Researcher: Which surface of the target does the binder cover? The target is a 10.1 kDa protein, or possibly one domain of a protein.

Target sequence: MEESGIVGFTVTGAVEKVTDFRTAPFCSQAVFAQMLGLEDITEDVVRGWVETKTIPTAKIGRRRVVNLHRIRRDLDRGKSIFCQGDYDGD

Starting binder, a 92-residue minibinder: HNHKGKSYSDEKKDEVVNKMDEMLKKVVKLAKEETEESAEKAIKIANKAQKLMEKAIENSDDEDFAQLLKSTLGAIVMKVNQLIEKVEEKQQ

Predicted structure:
């Protein structure tokens, strides 16, 4: 019997570990679009940034993912504008 | 590329990442509906995503892959929690 009537939510065993986005080193392009929280930034826009080397990436297997560690480091060093080609040959 | 042990191939890793990203997209669509039914469906998806991630991590020694899956599950969980909060606000 479900007493609350409110939808219960349980993610067993690892919730605290899987929700720490502030330190995650990578994320998929879909995740990056969602985490930016801007209505006009879709996964297609992020894919364009990846293809034009506007943001840094890493490869995990065959998949190209967003390199959050590098983004954070560049921001900490004063980067405020991301342009096409910024991550060419990096 | 060696298959000694039970480590996932690059192709299998890509398949898992695609599945989890697809699950995120479904949760995002459900979050726009803001109904108790959509919240229940989103929770079921989050639980399936967790099981998929746990299995994939157990079958891989690739820490970068594990961290990637954890970030996607975290995004799914965040969206589900936001949906639950919205649904609860409407019930008041």
């Amino acid at each position: 019997m479900e007493e609350s009537g409110i939808v219960g939510f349980t993610v067993t065993g690892a919730v605290e570990k899987v929700t720490d986005f502030r330190t995650a080193p990578f994320c998929s392009q879909a995740v990056f679009a969602q985490m930016l929280g801007l209505e006009d930034i879709t996964e297609d826009v992020v894919r364009g940034w990846v293809e034009t080397k506007t943001i840094p990436t890493a490869k995990i297997g065959r998949r190209r993912v967003v390199n959050l560690h590098r983004i954070r480091r560049d921001l900490d060093r004063g980067k405020s504008i991301f342009c096409q080609g910024d991550y060419d040959g990096d | 590329h060696n298959h000694k042990g039970k480590s996932y191939s690059d192709e299998k890793k890509d398949e898992v990442v695609n599945k989890m990203d697809e699950m995120l997209k479904k949760v995002v669509k459900l979050a726009k509906e803001e109904t108790e039914e959509s919240a229940e469906k989103a929770i079921k998806i989050a639980n399936k995503a967790q099981k998929l991630m746990e299995k994939a991590i157990e079958n891989s020694d690739d820490e970068d892959f594990a961290q990637l899956l954890k970030s996607t599950l975290g995004a799914i969980v965040m969206k589900v929690n936001q949906l639950i909060e919205k649904v609860e606000e409407k019930q008041q």

Modeller: A largely hydrophobic surface with charged edges. The binder's first helix runs past target Arg62, Arg63 and Glu43, its second reaches target Phe9, and its third lies across target Val18, Phe26, Val31 and Ile60. All structures here are predicted, and every effect comes from comparing computed interfaces, with nothing measured.

Researcher: Each mutant is built on the incumbent, the best binder so far. What happens with aspartate in place of Glu11, valine in place of Asp14 and alanine in place of Gly74?

Modeller: That is predicted to impair binding. Position 11 loses touch with target Arg62, and valine cannot keep the salt bridge to target Arg63, a plausible cost. Ala74 only grazes the surface.

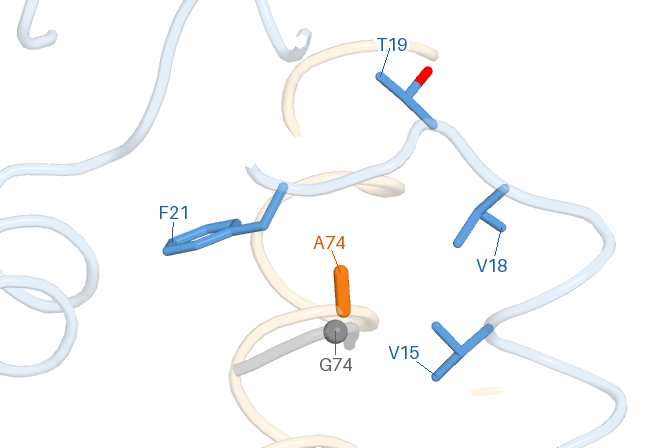
Alanine in place of Gly74 near target Val18, Thr19 and Phe21, with the old side chain gray, the new orange and target residues blue. Throughout, dashed lines are the polar contacts of just the one model drawn; the text goes by what most predictions agree on, which may be fewer bonds.

Researcher: Asparagine in place of Val28, serine in place of Glu36 and methionine in place of Glu88?

Modeller: This mutant scores below the incumbent. Val28 rests against target Gln34, which the polar asparagine hardly reaches, and binder Ala46 leaves target Phe9. Neither Ser36 nor Met88 finds a steady partner.

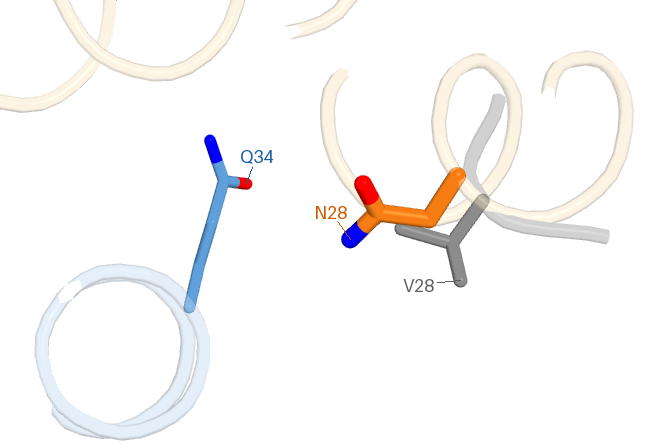
Asparagine in place of Val28, beside target Gln34.

Researcher: How about histidine in place of Lys25 and phenylalanine in place of Leu73?

Modeller: Predicted binding is about unchanged, so the incumbent stays. Histidine trades the salt bridge with target Glu43 for a hydrogen bond and meets target Ala30. Phe73 gives up leucine's contact with target Val18.

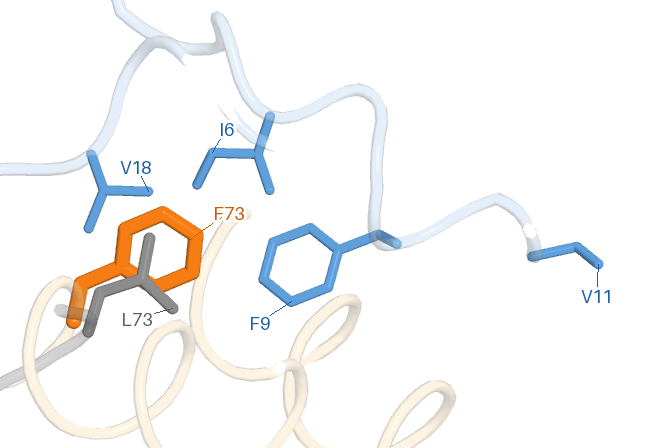
Phenylalanine in place of Leu73, with target Ile6, Phe9, Val11 and Val18.

Researcher: Asparagine in place of both Asp10 and Asp14, with glutamate in place of Phe65?

Modeller: We expect a far weaker binder. Its placement is too uncertain to read contacts from. Removing acids near the target's arginines and putting a charge against its hydrophobic Ile60 could both contribute.

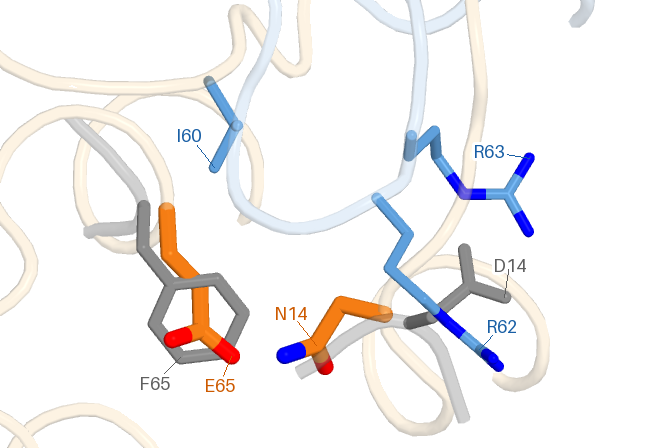
Asparagine in place of Asp14 and glutamate in place of Phe65, laid onto the earlier pose by target Ile60, Arg62 and Arg63.

Researcher: Arginine in place of both Lys70 and Lys79, and methionine in place of Ile84?

Modeller: It scores level with the incumbent, which stands. Arg79 preserves the hydrogen bond to target Gln34, while positions 70 and 84 loosen their hold on target Val18 and Phe9, respectively.

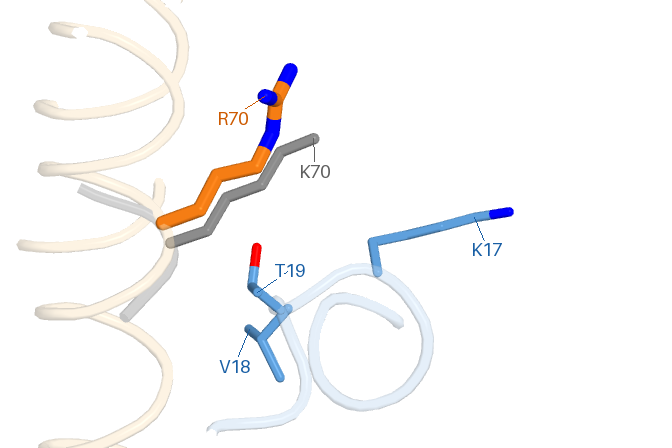
Arginine in place of Lys70, near target Lys17, Val18 and Thr19.

Researcher: Arginine in place of Lys25, valine in place of Glu36 and alanine in place of Val77?

Modeller: These are predicted to improve binding, and all are carried forward. Arg25 keeps the salt bridge to target Glu43, Val36 has no steady partner, and Ala77 makes less contact with target Phe9 than valine does. The contacts don't explain the gain.

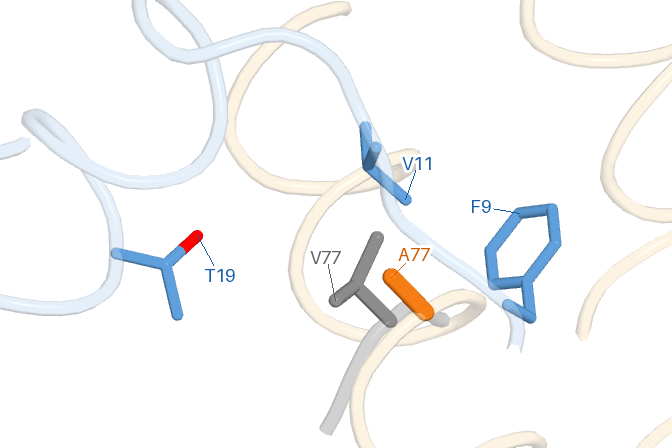
Alanine in place of Val77, with target Phe9, Val11 and Thr19.

Researcher: Glycine in place of both Asn18 and Ala39?

Modeller: Predicted binding holds steady, and the incumbent remains. Position 18 loses its hydrogen bond to target Arg63, but binder Asp14 settles against target Arg62 and Arg63, perhaps compensating. Position 39 still skims target Ile6.

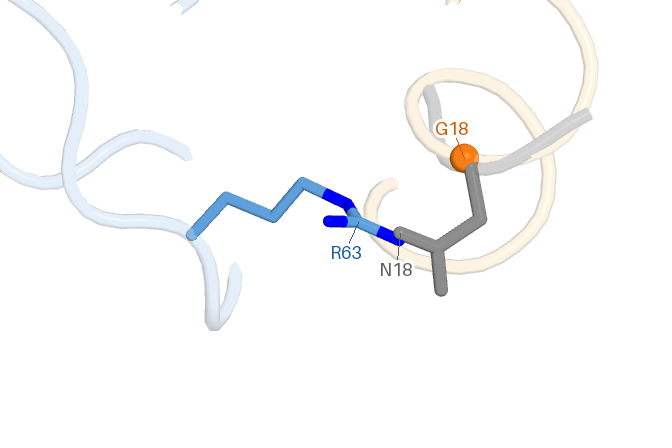
Glycine in place of Asn18, beside target Arg63.

Researcher: Leucine in place of Glu11, glutamate in place of Asp64 and asparagine in place of Ser71?

Modeller: The mutant scores far below the incumbent. Yet Leu11 still brushes target Arg62, Glu64 still meets target Phe26 and Ile60, and Asn71 keeps the hydrogen bond to that phenylalanine's backbone. Position 71 does lose target Cys27, which seems too little to explain the drop.

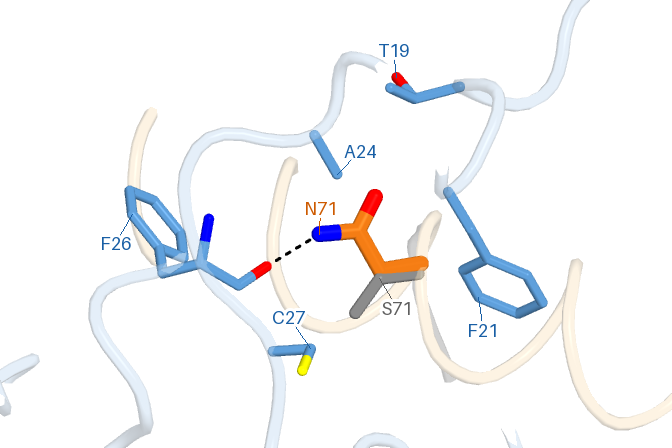
Asparagine in place of Ser71, with target Phe21, Phe26 and Cys27.

Researcher: Glutamate in place of Gln67, arginine in place of Met78 and leucine in place of Asn81?

Modeller: No real change in binding is predicted, so none is kept. Glu67 adds target Phe26 to its contact with Pro25, and Leu81 reaches target Val15, while Arg78 makes only glancing contact. Losing binder Lys79's hydrogen bond to target Gln34 may offset the gains.

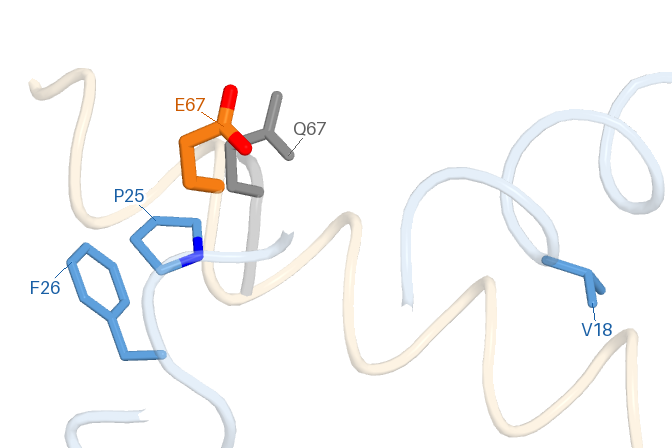
Glutamate in place of Gln67, with target Val18, Pro25 and Phe26.

Researcher: Tryptophan in place of Asp64, tyrosine in place of Leu68 and serine in place of Leu73?

Modeller: This is predicted to weaken binding greatly, leaving no reliable placement. Leu68 nestles among target Phe26, Cys27, Ile60 and Val65, with Asp64 alongside, so large rings may not fit. Serine also removes a hydrophobic partner for target Val15.

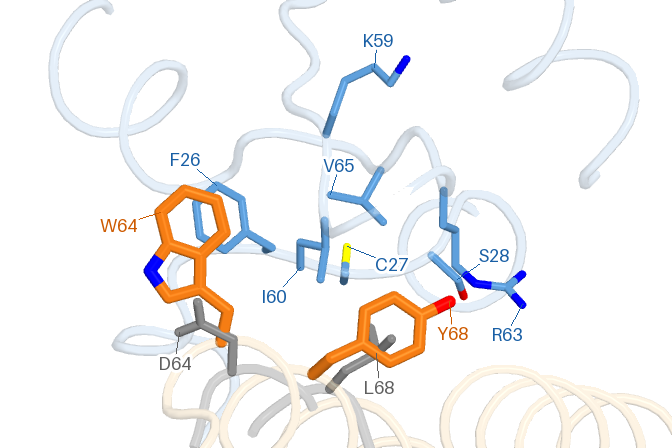
Tyrosine in place of Leu68 and tryptophan in place of Asp64, near target Phe26, Cys27, Ile60 and Val65.

Researcher: Methionine in place of Ala75 and lysine in place of Glu88?

Modeller: A stronger binder is expected, and it becomes the incumbent. Alanine reaches only target Val31, whereas the long, flexible methionine also meets target Phe21, Gln34 and Met35. Lys88 has no steady contact here, so filling that mostly hydrophobic patch is the likelier cause, though it isn't isolated.

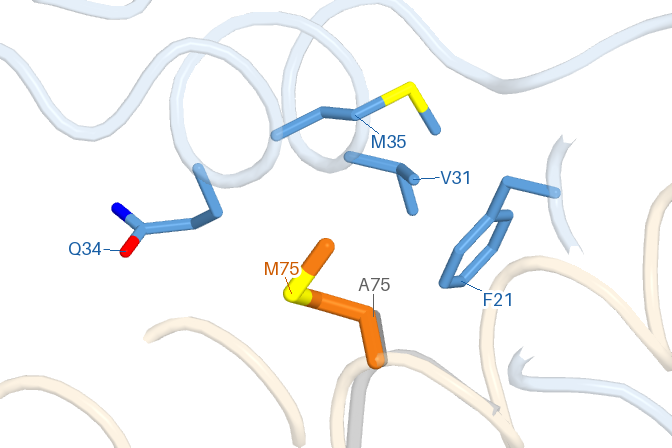
Methionine in place of Ala75, among target Phe21, Val31, Gln34 and Met35.

Researcher: Arginine in place of Asp10, histidine in place of Asp14 and isoleucine in place of Met75?

Modeller: It scores far below the incumbent, and its position on the target is uncertain. Arg10 may repel target Arg62, histidine removes the acid paired with target Arg63, and branched isoleucine may lack methionine's reach.

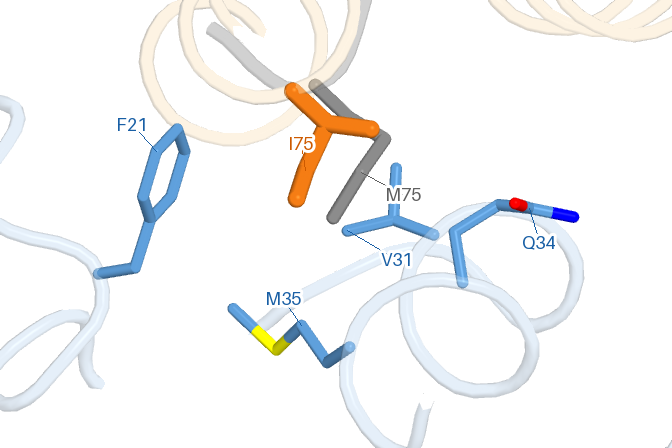
Isoleucine in place of Met75, with target Phe21, Val31, Gln34 and Met35.

Researcher: Isoleucine in place of Lys13, aspartate in place of Asn18 and tyrosine in place of Leu73?

Modeller: Together they are predicted to strengthen binding, and all join the incumbent. Asp18 turns a hydrogen bond with target Arg63 into a salt bridge, and binder Asp14 gains one with target Arg62. Ile13 removes a nearby positive charge, and Tyr73 rests on target Ala14, which leucine only grazes. Better charge matching may help, but the credit can't be divided.

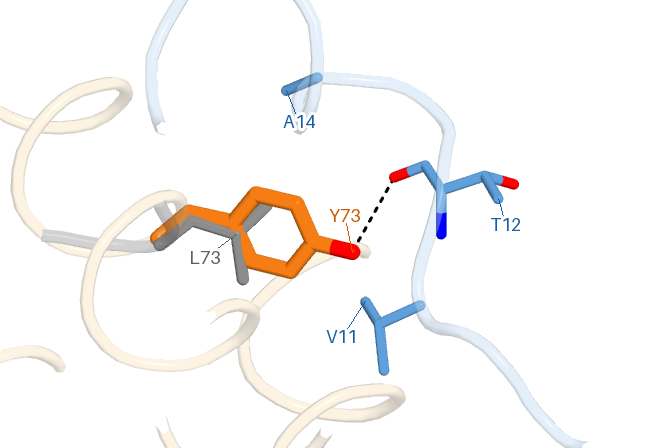
Tyrosine in place of Leu73, with target Val11, Thr12 and Ala14.

Researcher: Serine in place of Arg25, glutamate in place of Asp64 and phenylalanine in place of Lys79?

Modeller: The expectation is a much weaker binder. The salt bridge to target Glu43 disappears, and binder Asp21 now sits close to that like charge. Phe79 touches target Gln34 but cannot hydrogen-bond to it. Glu64 keeps its contacts, though both mutants carrying it fare badly.

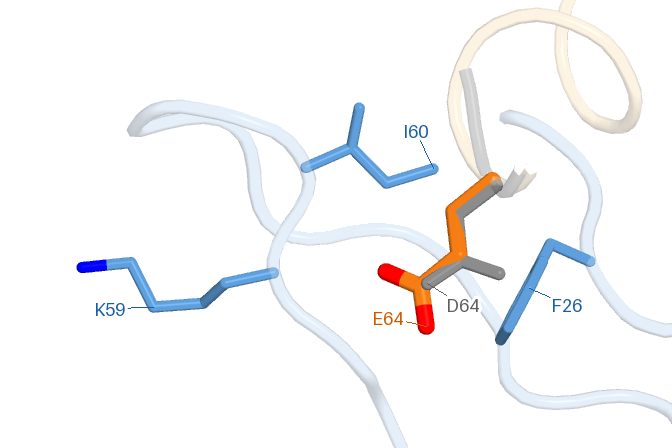
Glutamate in place of Asp64, with target Phe26, Lys59 and Ile60.

Researcher: Glutamate in place of Asp62, lysine in place of Gln67 and aspartate in place of Ile84?

Modeller: These are predicted to impair binding severely. The binder shifts, and although Glu62 finds the backbone of target Gly61, position 67 leaves target Pro25 and Phe26, and binder Ser71 loses its hydrogen bond. Asp84 drops the light contact with target Ile6, Val7 and Phe9, hydrophobic neighbors that probably suit a charge poorly.

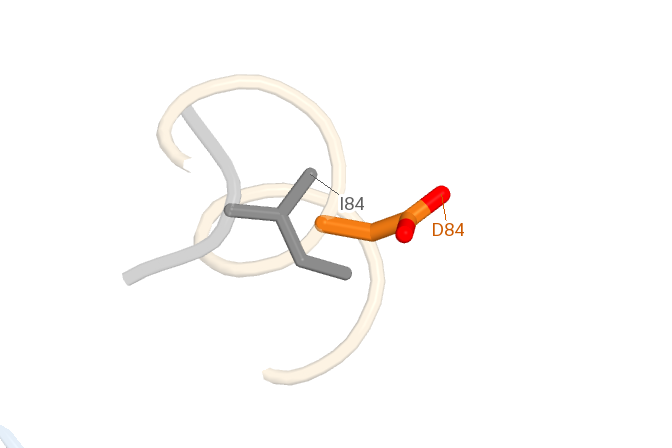
Aspartate in place of Ile84, with the old binder laid onto the new pose and no target residue close enough to draw.

Researcher: Leucine in place of Ile43 and methionine in place of Phe65?

Modeller: That scores below the incumbent. Leu43 still meets target Phe9, and Met65 target Ile60, but binder Asp14 loses its salt bridge to target Arg63. Changes in side-chain shape may carry across to the first helix.

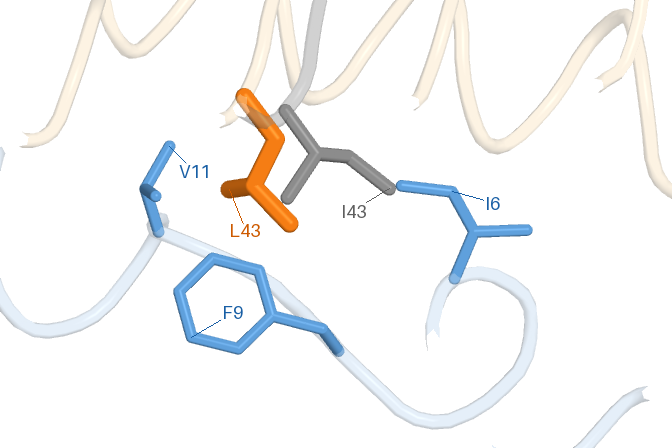
Leucine in place of Ile43, with target Ile6, Phe9 and Val11.

Researcher: Glutamate in place of Asp21, methionine in place of Val28 and alanine in place of Met75?

Modeller: Binding is predicted to weaken. The longer Glu21 bridges to target Arg63 but also approaches the like charge of target Glu43. Met28 stays against target Gln34, while Ala75 retains only target Val31, consistent with methionine mattering there.

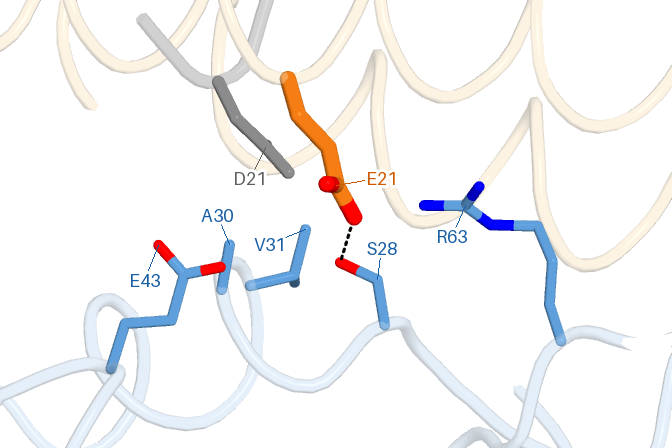
Glutamate in place of Asp21, with target Ser28, Ala30, Glu43 and Arg63.

Researcher: Alanine in place of Val17, proline in place of Leu68 and histidine in place of Tyr73?

Modeller: This is expected to be a weaker binder. Ala17 and His73 keep their partners, target Arg63 and Ala14. Proline holds only target Ile60 from leucine's broad footprint and may distort the helix, making it the main suspect.

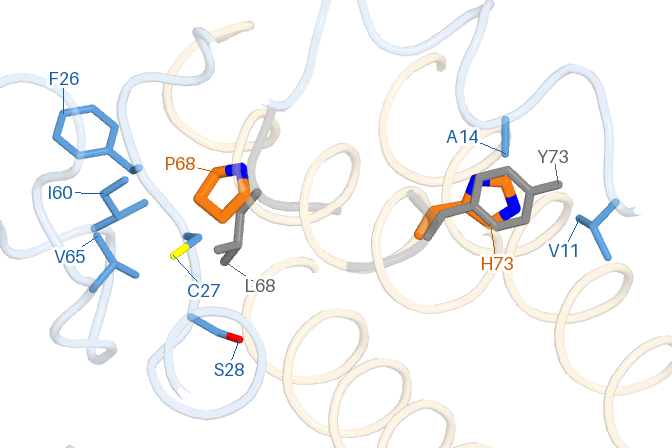
Proline in place of Leu68 and histidine in place of Tyr73, with target Ala14, Phe26, Ile60 and Val65.

Researcher: Leucine in place of Ser71 and tyrosine in place of Met75?

Modeller: The pair scores below the incumbent. Tyr75 covers the same patch as methionine, and Leu71 gains target Phe21, Ala24 and Val31 but forfeits the hydrogen bond to the backbone of target Phe26. Extra hydrophobic contact may not repay that loss.

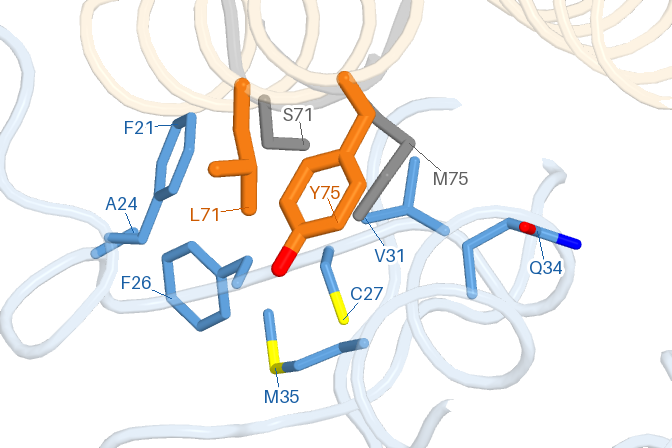
Leucine in place of Ser71 and tyrosine in place of Met75, with target Phe21, Phe26, Val31 and Met35.

Researcher: Which design is best overall?

Modeller: The incumbent carrying Ile13, Asp18, Arg25, Val36, Tyr73, Met75, Ala77 and Lys88. It scores far above the starting binder, with a confidently predicted interface.

Its sequence: HNHKGKSYSDEKIDEVVDKMDEMLRKVVKLAKEETVESAEKAIKIANKAQKLMEKAIENSDDEDFAQLLKSTYGMIAMKVNQLIEKVKEKQQ

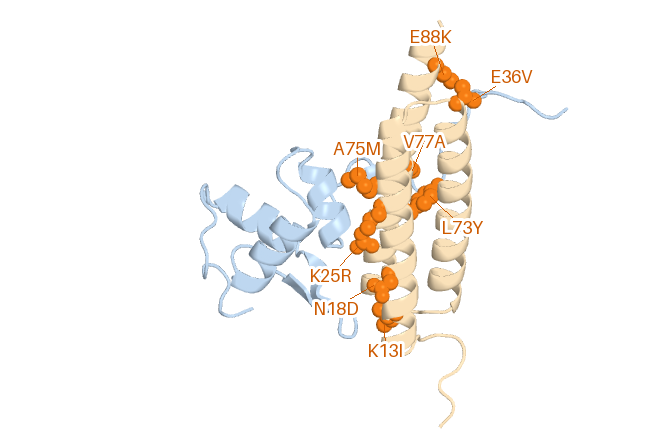
The whole final complex, with the target pale blue, the binder pale orange and side chains that differ from the start as orange spheres.

Researcher: What does this target want from a binder?

Modeller: With the caveat that no substitution appears alone, the predictions favor acids at binder positions 14 and 18 facing target Arg62 and Arg63, and a base at 25 for target Glu43. They favor a fitted hydrophobic center: Leu68 among target Phe26, Ile60 and Val65, Phe65 against target Ile60, and Met75 across target Phe21, Val31 and Met35. Small polar residues suit binder positions 64 and 71, with aspartate at the former and serine bonding to the target's backbone at the latter.

They disfavor removing the acid at binder position 14, lengthening Asp21 or Asp64, putting tyrosine or proline at 68, and placing charges against the target's hydrophobic patches.